# Substitutions in a minibinder against a DUF2247 protein

The target is a DUF2247 family protein from Saprospiraceae.

Target sequence: MEAWEIDFEWLRIRHFLKDLMDQEKLPDLNNVLLLIGIRELGQAKEEWTKEEKRDLMNVAVCTLLEMEGYYQFHALDEEGWPHFEQLKPFDIKGVKDQEEWLKHKVIHYFKAKVFEDEVSVE

Starting binder sequence: MRRARSRARGDPGRFFYWLYWALNSDDFEGLSRLARRAARAFRTALRALRAFRRFLAGGGPSSLSASMLRDMRRAIALLRIFSRNWEEELQ

Predicted starting complex, target first:
């Protein structure tokens, strides 16, 4: 996927989420990572501590890394949070390159996990 | 046997310095508002879909309006976005 295609698909996801949630601003990468973490945890509660929000974003990143074989799901802890095991080192350096990589994996995640399963209304 | 672990509630790894630095930036009032909105949207969608299913089970109208179908599709999309197990939660 070329850089312009990543930018286009990234903007589409942001607009989809903005419209779905009836928000005034397009979600940024941190916002999207938080939503992915919430989706993966499956606990739809209103109040999260600062530490828990950080953990949700970490769950999101580990999920994206698992898609590429860097991490693997290991187990749930007693509070229902997933724990991951590192399988191989991740070596992309530079803030911009890591951000581009994350956007590309978020696009992959949405296509594979969110958009692929169509639901039908009667 | 010992396994290297990255707890999901902890740091995913030292190699991902951008995300670690971003996560340690100061606070996320917008993130708190987003999380509350997500939770409320999910619960509202779930209630709407359950009510819709009961309405259909009671016979329902001979045809559904375009706006009602659009609202139900939006509710399903909200469930899918906020829970990987949304189908089980709808049951």
């Amino acid at each position: 996927m070329e850089a312009w295609e990543i930018d286009f698909e990234w903007l589409r996801i942001r607009h989809f989420l903005k419209d779905l949630m009836d928000q005034e601003k397009l979600p940024d990468l941190n916002n999207v990572l938080l939503l992915i973490g919430i989706r993966e945890l499956g606990q739809a509660k209103e109040e999260w501590t600062k530490e828990e929000k950080r953990d949700l974003m970490n769950v999101a990143v580990c999920t994206l890394l698992e898609m590429e074989g860097y991490y693997q799901f290991h187990a749930l802890d007693e509070e229902g949070w997933p724990h991951f095991e590192q399988l191989k080192p991740f070596d992309i350096k530079g803030v911009k390159d890591q951000e581009e990589w994350l956007k590309h994996k978020v696009i992959h995640y949405f296509k594979a996990k969110v958009f692929e399963d169509e639901v039908s209304v009667e | 046997m010992r396994r290297a672990r990255s707890r999901a509630r902890g740091d995913p790894g030292r190699f991902f310095y951008w995300l670690y630095w971003a996560l340690n930036s100061d606070d996320f009032e917008g993130l708190s508002r987003l999380a509350r909105r997500a939770a409320r949207a999910f619960r509202t969608a779930l209630r709407a879909l359950r009510a819709f299913r009961r309405f259909l089970a009671g016979g329902g109208p001979s045809s559904l309006s375009a706006s009602m179908l659009r609202d139900m599709r939006r509710a399903i999309a909200l469930l899918r976005i906020f829970s990987r197990n949304w189908e089980e939660e709808l049951q």

All structures and binding outcomes here are computed predictions rather than measurements.

## 1. Mutant F28D

Q: Predict the consequence of F28D, in helix 2 of the starting binder, for target engagement.

A: Engagement is predicted to strengthen, and this mutant becomes the reference, the design on which further substitutions are made and judged. F28 only grazes target K53. D28 rests against target K50 and forms a salt bridge and a backbone hydrogen bond with K53, while binder I81 gains contact with target F110. A small side chain may suit these lysines better than a bulky, nonpolar ring.

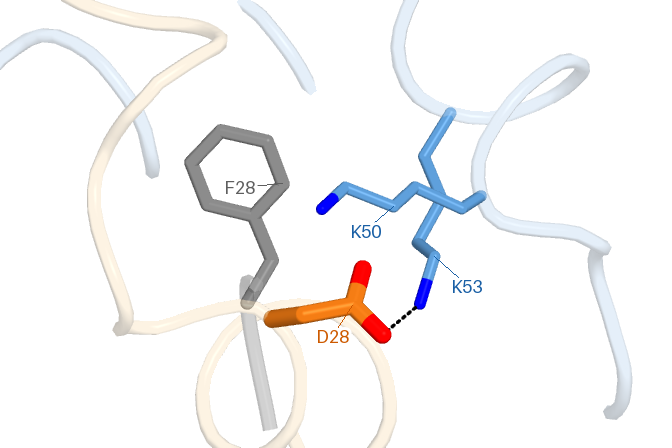
F28D beside target K50 and K53, with the old side chain in gray, the new one in orange and target residues in blue. Throughout, dashed lines are the polar contacts of just the one model drawn; a bond that most other predictions lack is treated as absent in the text.

## 2. Mutant F82L

Q: Would you expect F82L, in helix 3, to loosen the binder's hold?

A: No, the predicted hold tightens, and the reference now carries F28D and F82L. F82 lies against target M21 and L35, whereas L82 keeps only M21. Binder L34, R37 and I81 also lose packing against target M21, Q23 and L17, respectively. These losses do not explain the gain, though leucine may fit this hydrophobic patch more comfortably than the larger ring.

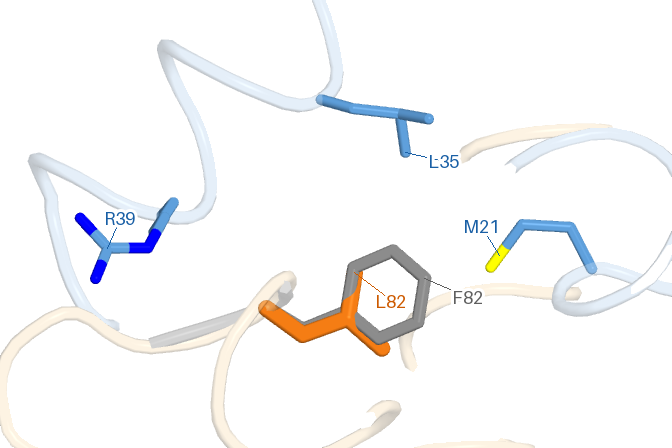
F82L with target M21, L35 and R39.

## 3. Mutant L19D

Q: Could you say whether L19D, in helix 1, is likely to hurt the interaction?

A: The predicted interaction stays about the same, so the reference keeps L19. The leucine skims target N30, L33, M57, N58 and V61, and the aspartate finds no lasting partner. The binder shifts: its W18 leaves target L29 and V95, while its Y17 reaches L29 and its R9 forms a salt bridge with target E79. Gains may offset losses.

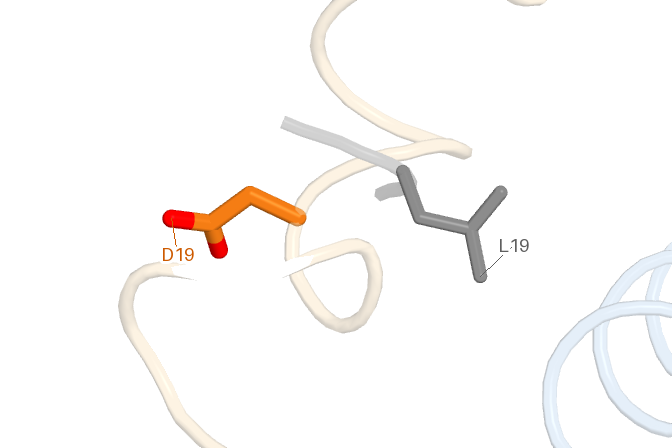
L19D with the old binder laid onto the new pose and no target residue near enough to draw.

## 4. Mutant G13L

Q: Predict how G13L, in the loop before helix 1, affects engagement.

A: Little change is predicted, and G13 stays. The glycine has no consistent contact, while L13 leans on target R54 and N58, with a backbone hydrogen bond to N58. Binder R5 gains a backbone hydrogen bond to target H83, but binder F15 loses its own to target Q98. A leucine may earn little against such polar neighbors.

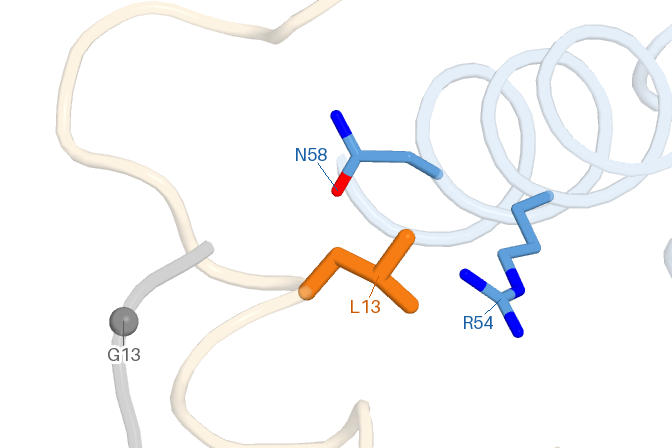
G13L with target R54 and N58, the old binder overlaid on the new pose.

## 5. Mutant P12A

Q: Would you expect P12A, in the same loop, to loosen the hold?

A: No, the modelled hold is essentially unchanged, and the reference stands. P12 sits against target N58, whereas A12 only brushes N58, V61, C62 and Y71. Binder R5 picks up a backbone hydrogen bond to target H83. Neither proline's rigidity nor its packing appears essential.

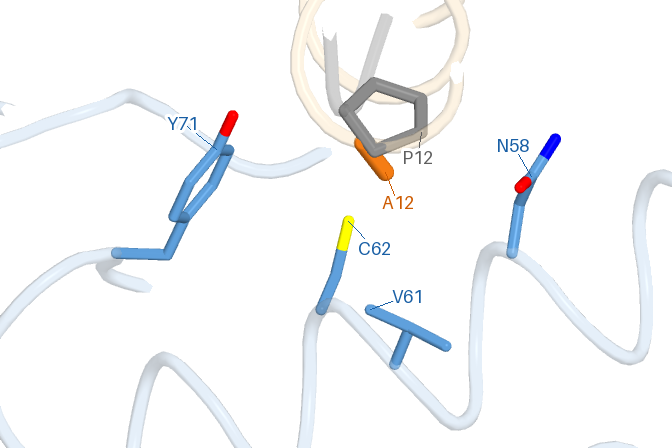
P12A with target N58, V61, C62 and Y71.

## 6. Mutant G10S

Q: Is the loop substitution G10S likely to hurt the interaction?

A: No, the computed interaction is much the same, and G10 is retained. Neither glycine nor serine settles against the target, so the added hydroxyl apparently has nothing to engage. Binder R37 loses its hydrogen bond to the backbone of target D22 without evident cost.

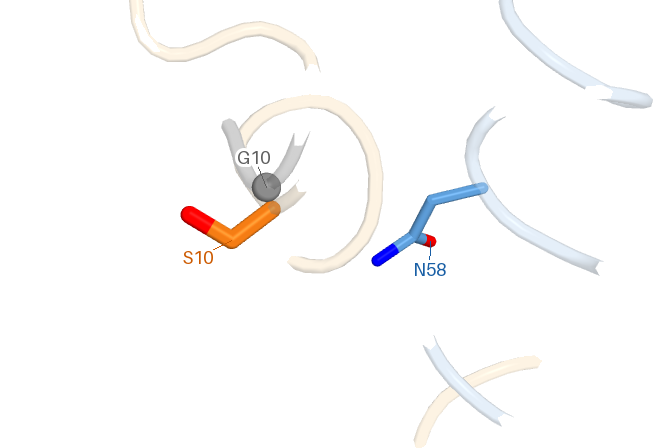
G10S with target N58.

## 7. Mutant R2S

Q: Predict the consequence for engagement of R2S, near the binder's N-terminus.

A: Predicted engagement hardly moves, so R2 remains. Neither residue holds a contact with the target, which probably makes this charge dispensable. Elsewhere, binder R80 gains packing against target D117, binder I81 leaves target V114, and binder R37 loses its bond to target D22.

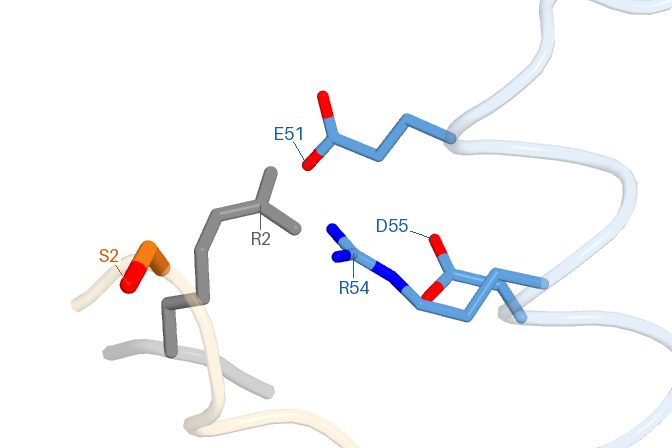
R2S with target E51, R54 and D55.

## 8. Mutant F16L

Q: Would you expect F16L, in helix 1, to loosen the hold?

A: No, the predicted hold is similar, and the reference keeps F16. The ring covers target V61 and L65, while leucine only grazes target N58. Hydrogen bonds to target Q98 and D22 disappear, but binder W18 and L19 gain packing against target L33 and N58, respectively. These neighbors may compensate for the missing ring.

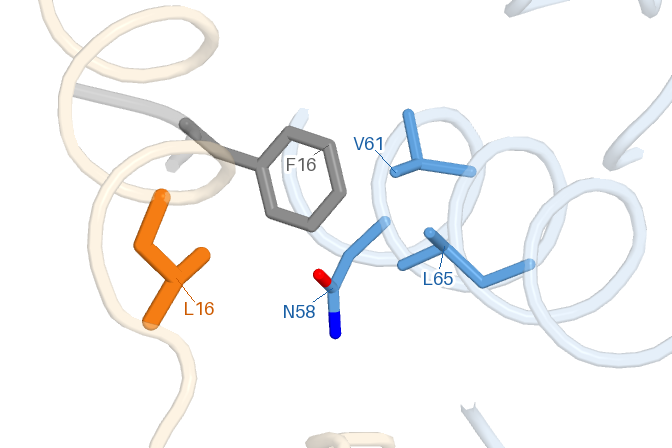
F16L with target N58, V61 and L65.

## 9. Mutant A77R

Q: Could you tell whether A77R, in helix 3, is likely to hurt the interaction?

A: The interaction is predicted to stay about level, and A77 stays. Both residues touch target L20, and arginine adds a salt bridge to target E118. Other contacts appear too, including binder I81 with target L17. The additions bring no clear benefit, perhaps partly because an ion pair near the target's chain end must compete with water.

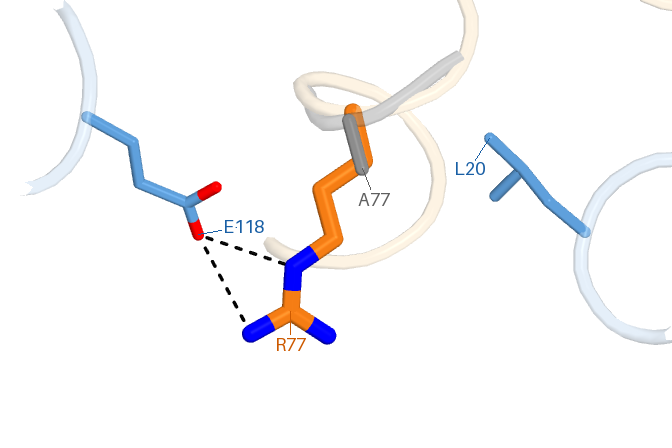
A77R with target L20 and E118.

## 10. Mutant F15V

Q: Predict what F15V, in helix 1, does to engagement.

A: Modelled engagement is about the same, leaving the reference as it is. F15 lies against target F90, Q98 and W101. Valine packs only against F90 but preserves the backbone hydrogen bond to Q98, while binder R37 loses its bond to target D22. A smaller hydrophobic residue seems sufficient here.

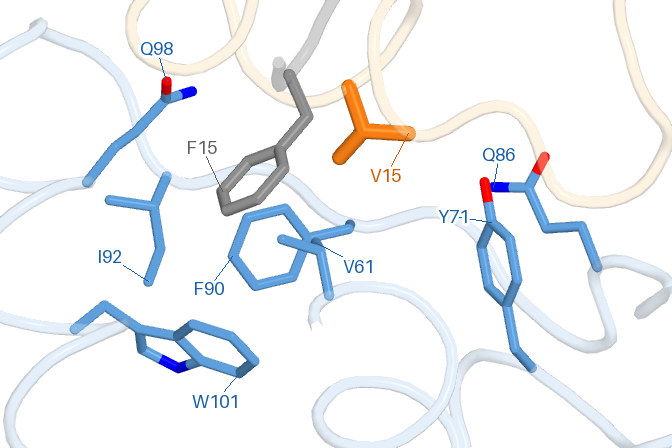
F15V with surrounding target residues, including F90, Q98 and W101.

## 11. Mutant L78W

Q: Would you expect L78W, in helix 3, to loosen the hold?

A: Yes, the predicted hold loosens, so L78 is kept. Leucine contacts target L20, and tryptophan extends to target M21 as well. Binder L34 also gains M21, but binder L82 loses it, binder I81 leaves target V114, and binder R37 loses its bond to target D22. The large indole may crowd the side chains that share this patch.

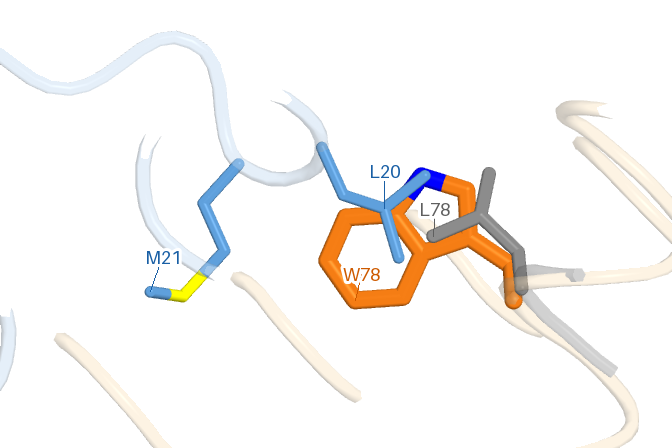
L78W with target L20 and M21.

## 12. Mutant R9T

Q: Is R9T, in the N-terminal loop, likely to hurt the interaction?

A: No, the predicted interaction is comparable, and R9 remains. Arginine and threonine both rest on target H83, and the other contacts persist. This contact seems to need neither a long side chain nor a positive charge.

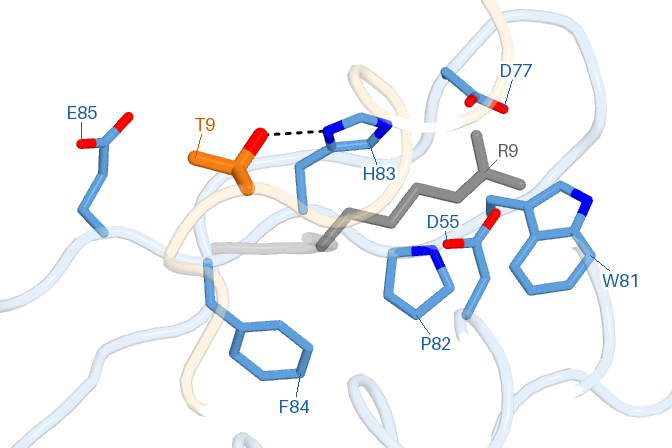
R9T with target H83 and nearby residues, including W81, P82 and F84.

## 13. Mutant D28A

Q: Predict the consequence of D28A, in helix 2, for engagement.

A: No real change is predicted, and the reference keeps D28. Alanine retains the backbone hydrogen bond to target K53 but gives up the salt bridge and the contact with target K50. Contacts with target V95 and V114 and the bond to target D22 also lapse. Since alanine does about as well as aspartate, the benefit of F28D probably owes more to removing the ring or allowing the backbone bond than to charge.

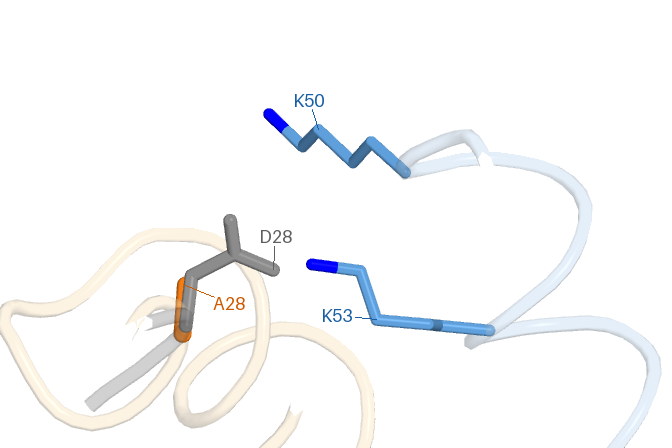
D28A with target K50 and K53.

## 14. Mutant A38L

Q: Would you expect A38L, in helix 2, to loosen the hold?

A: Yes, the modelled hold weakens, and A38 stays. Alanine scarcely reaches target M21, L35 and I38. Leucine presses against M21 and L35, but binder L82 loses target M21 and binder L34 loses target L35. Despite new contacts elsewhere with target L17, Q23 and H83, the extra bulk seems to displace useful packing.

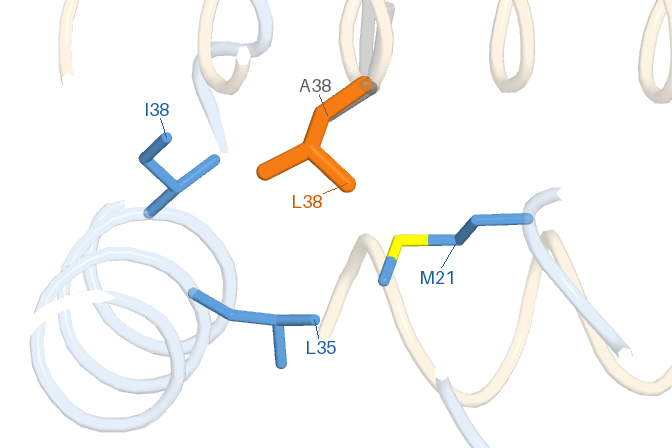
A38L with target M21, L35 and I38.

## 15. Mutant P12V

Q: Could you say whether P12V, before helix 1, is likely to hurt the interaction?

A: The computed interaction is roughly unchanged, so P12 is retained. Proline contacts target N58, whereas valine packs against target Y71 and makes a backbone hydrogen bond to it. The pose shifts, bringing binder Y17 onto target R54 and N58 and binder L19 onto target V95. Binder W18 leaves target L29 and V95, and binder F15 loses its bond to target Q98. As with L19D, this region seems to have comparable alternative arrangements.

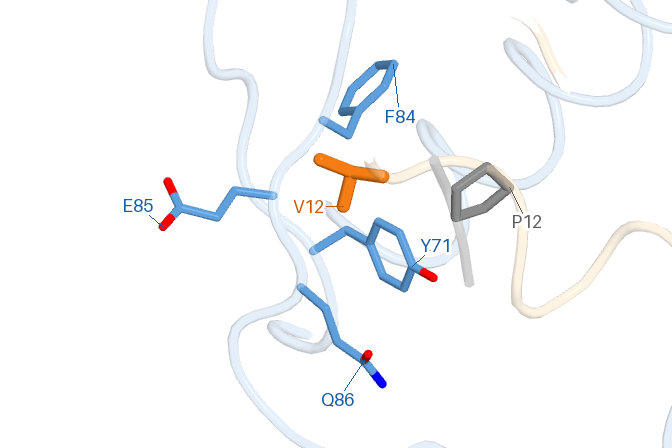
P12V with target Y71, F84, E85 and Q86, the old binder overlaid on the new pose.

## 16. Mutant R84K

Q: Predict how R84K, in the loop after helix 3, affects engagement.

A: Engagement is expected to stay about the same, and R84 is kept. Lysine reproduces arginine's backbone-to-backbone hydrogen bond with target R39, its salt bridge with target E40 and its packing against both. Binder F15 loses its bond to target Q98 and binder I81 leaves target V114, but either positive side chain appears to serve.

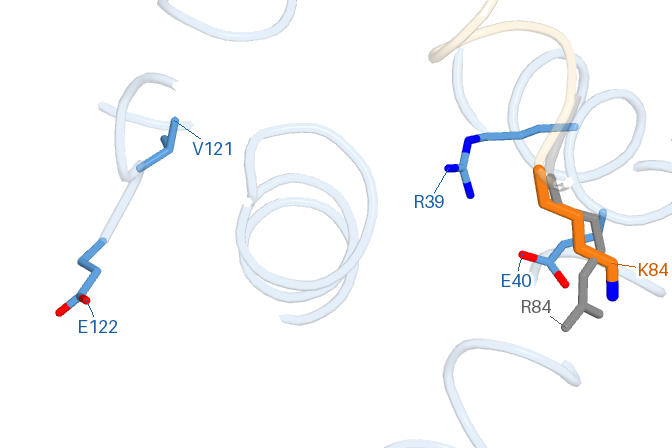
R84K with target R39, E40, V121 and E122.

## The resulting design

The best design carries F28D and F82L. It is predicted to engage the target far better than the starting binder, and its interface is modelled with confidence.

Final sequence: MRRARSRARGDPGRFFYWLYWALNSDDDEGLSRLARRAARAFRTALRALRAFRRFLAGGGPSSLSASMLRDMRRAIALLRILSRNWEEELQ

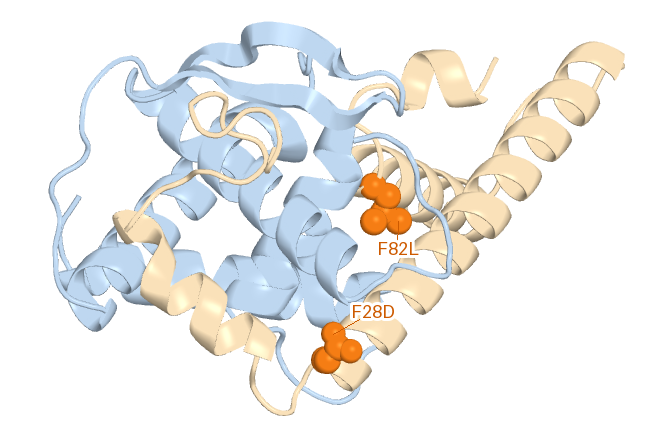
The final complex, with the target in pale blue, the binder in pale orange and the side chains changed by F28D and F82L as orange spheres.

## What this target wants from a binder

The predictions favor closely fitted hydrophobic side chains against target L20, M21, L34 and L35, supplied by binder L31, L34, L78, I81 and L82. Size seems to matter around target M21: leucine is preferred to phenylalanine at binder position 82 and to tryptophan at 78, and alanine to leucine at 38. Beside target K50 and K53, the predictions favor a small residue at binder position 28, with aspartate and alanine about equal.

Positive side chains meet the target's acidic residues in the model. Binder R36 pairs with target E47, binder R40 and R43 with target E46, binder R80 with target D117, and binder R84 with target E40. Of these positions only 84 is varied, and lysine does as well there.

Binder F15, F16 and W18 cover further hydrophobic surface, including target F90, V61 and L29, although a smaller nonpolar residue is tolerated at 15 or 16. The N-terminal loop shows no preference among the substitutions tried. Above all, the predictions favor avoiding extra bulk around target M21 and phenylalanine at binder position 28. An added contact or salt bridge does not by itself promise stronger predicted binding.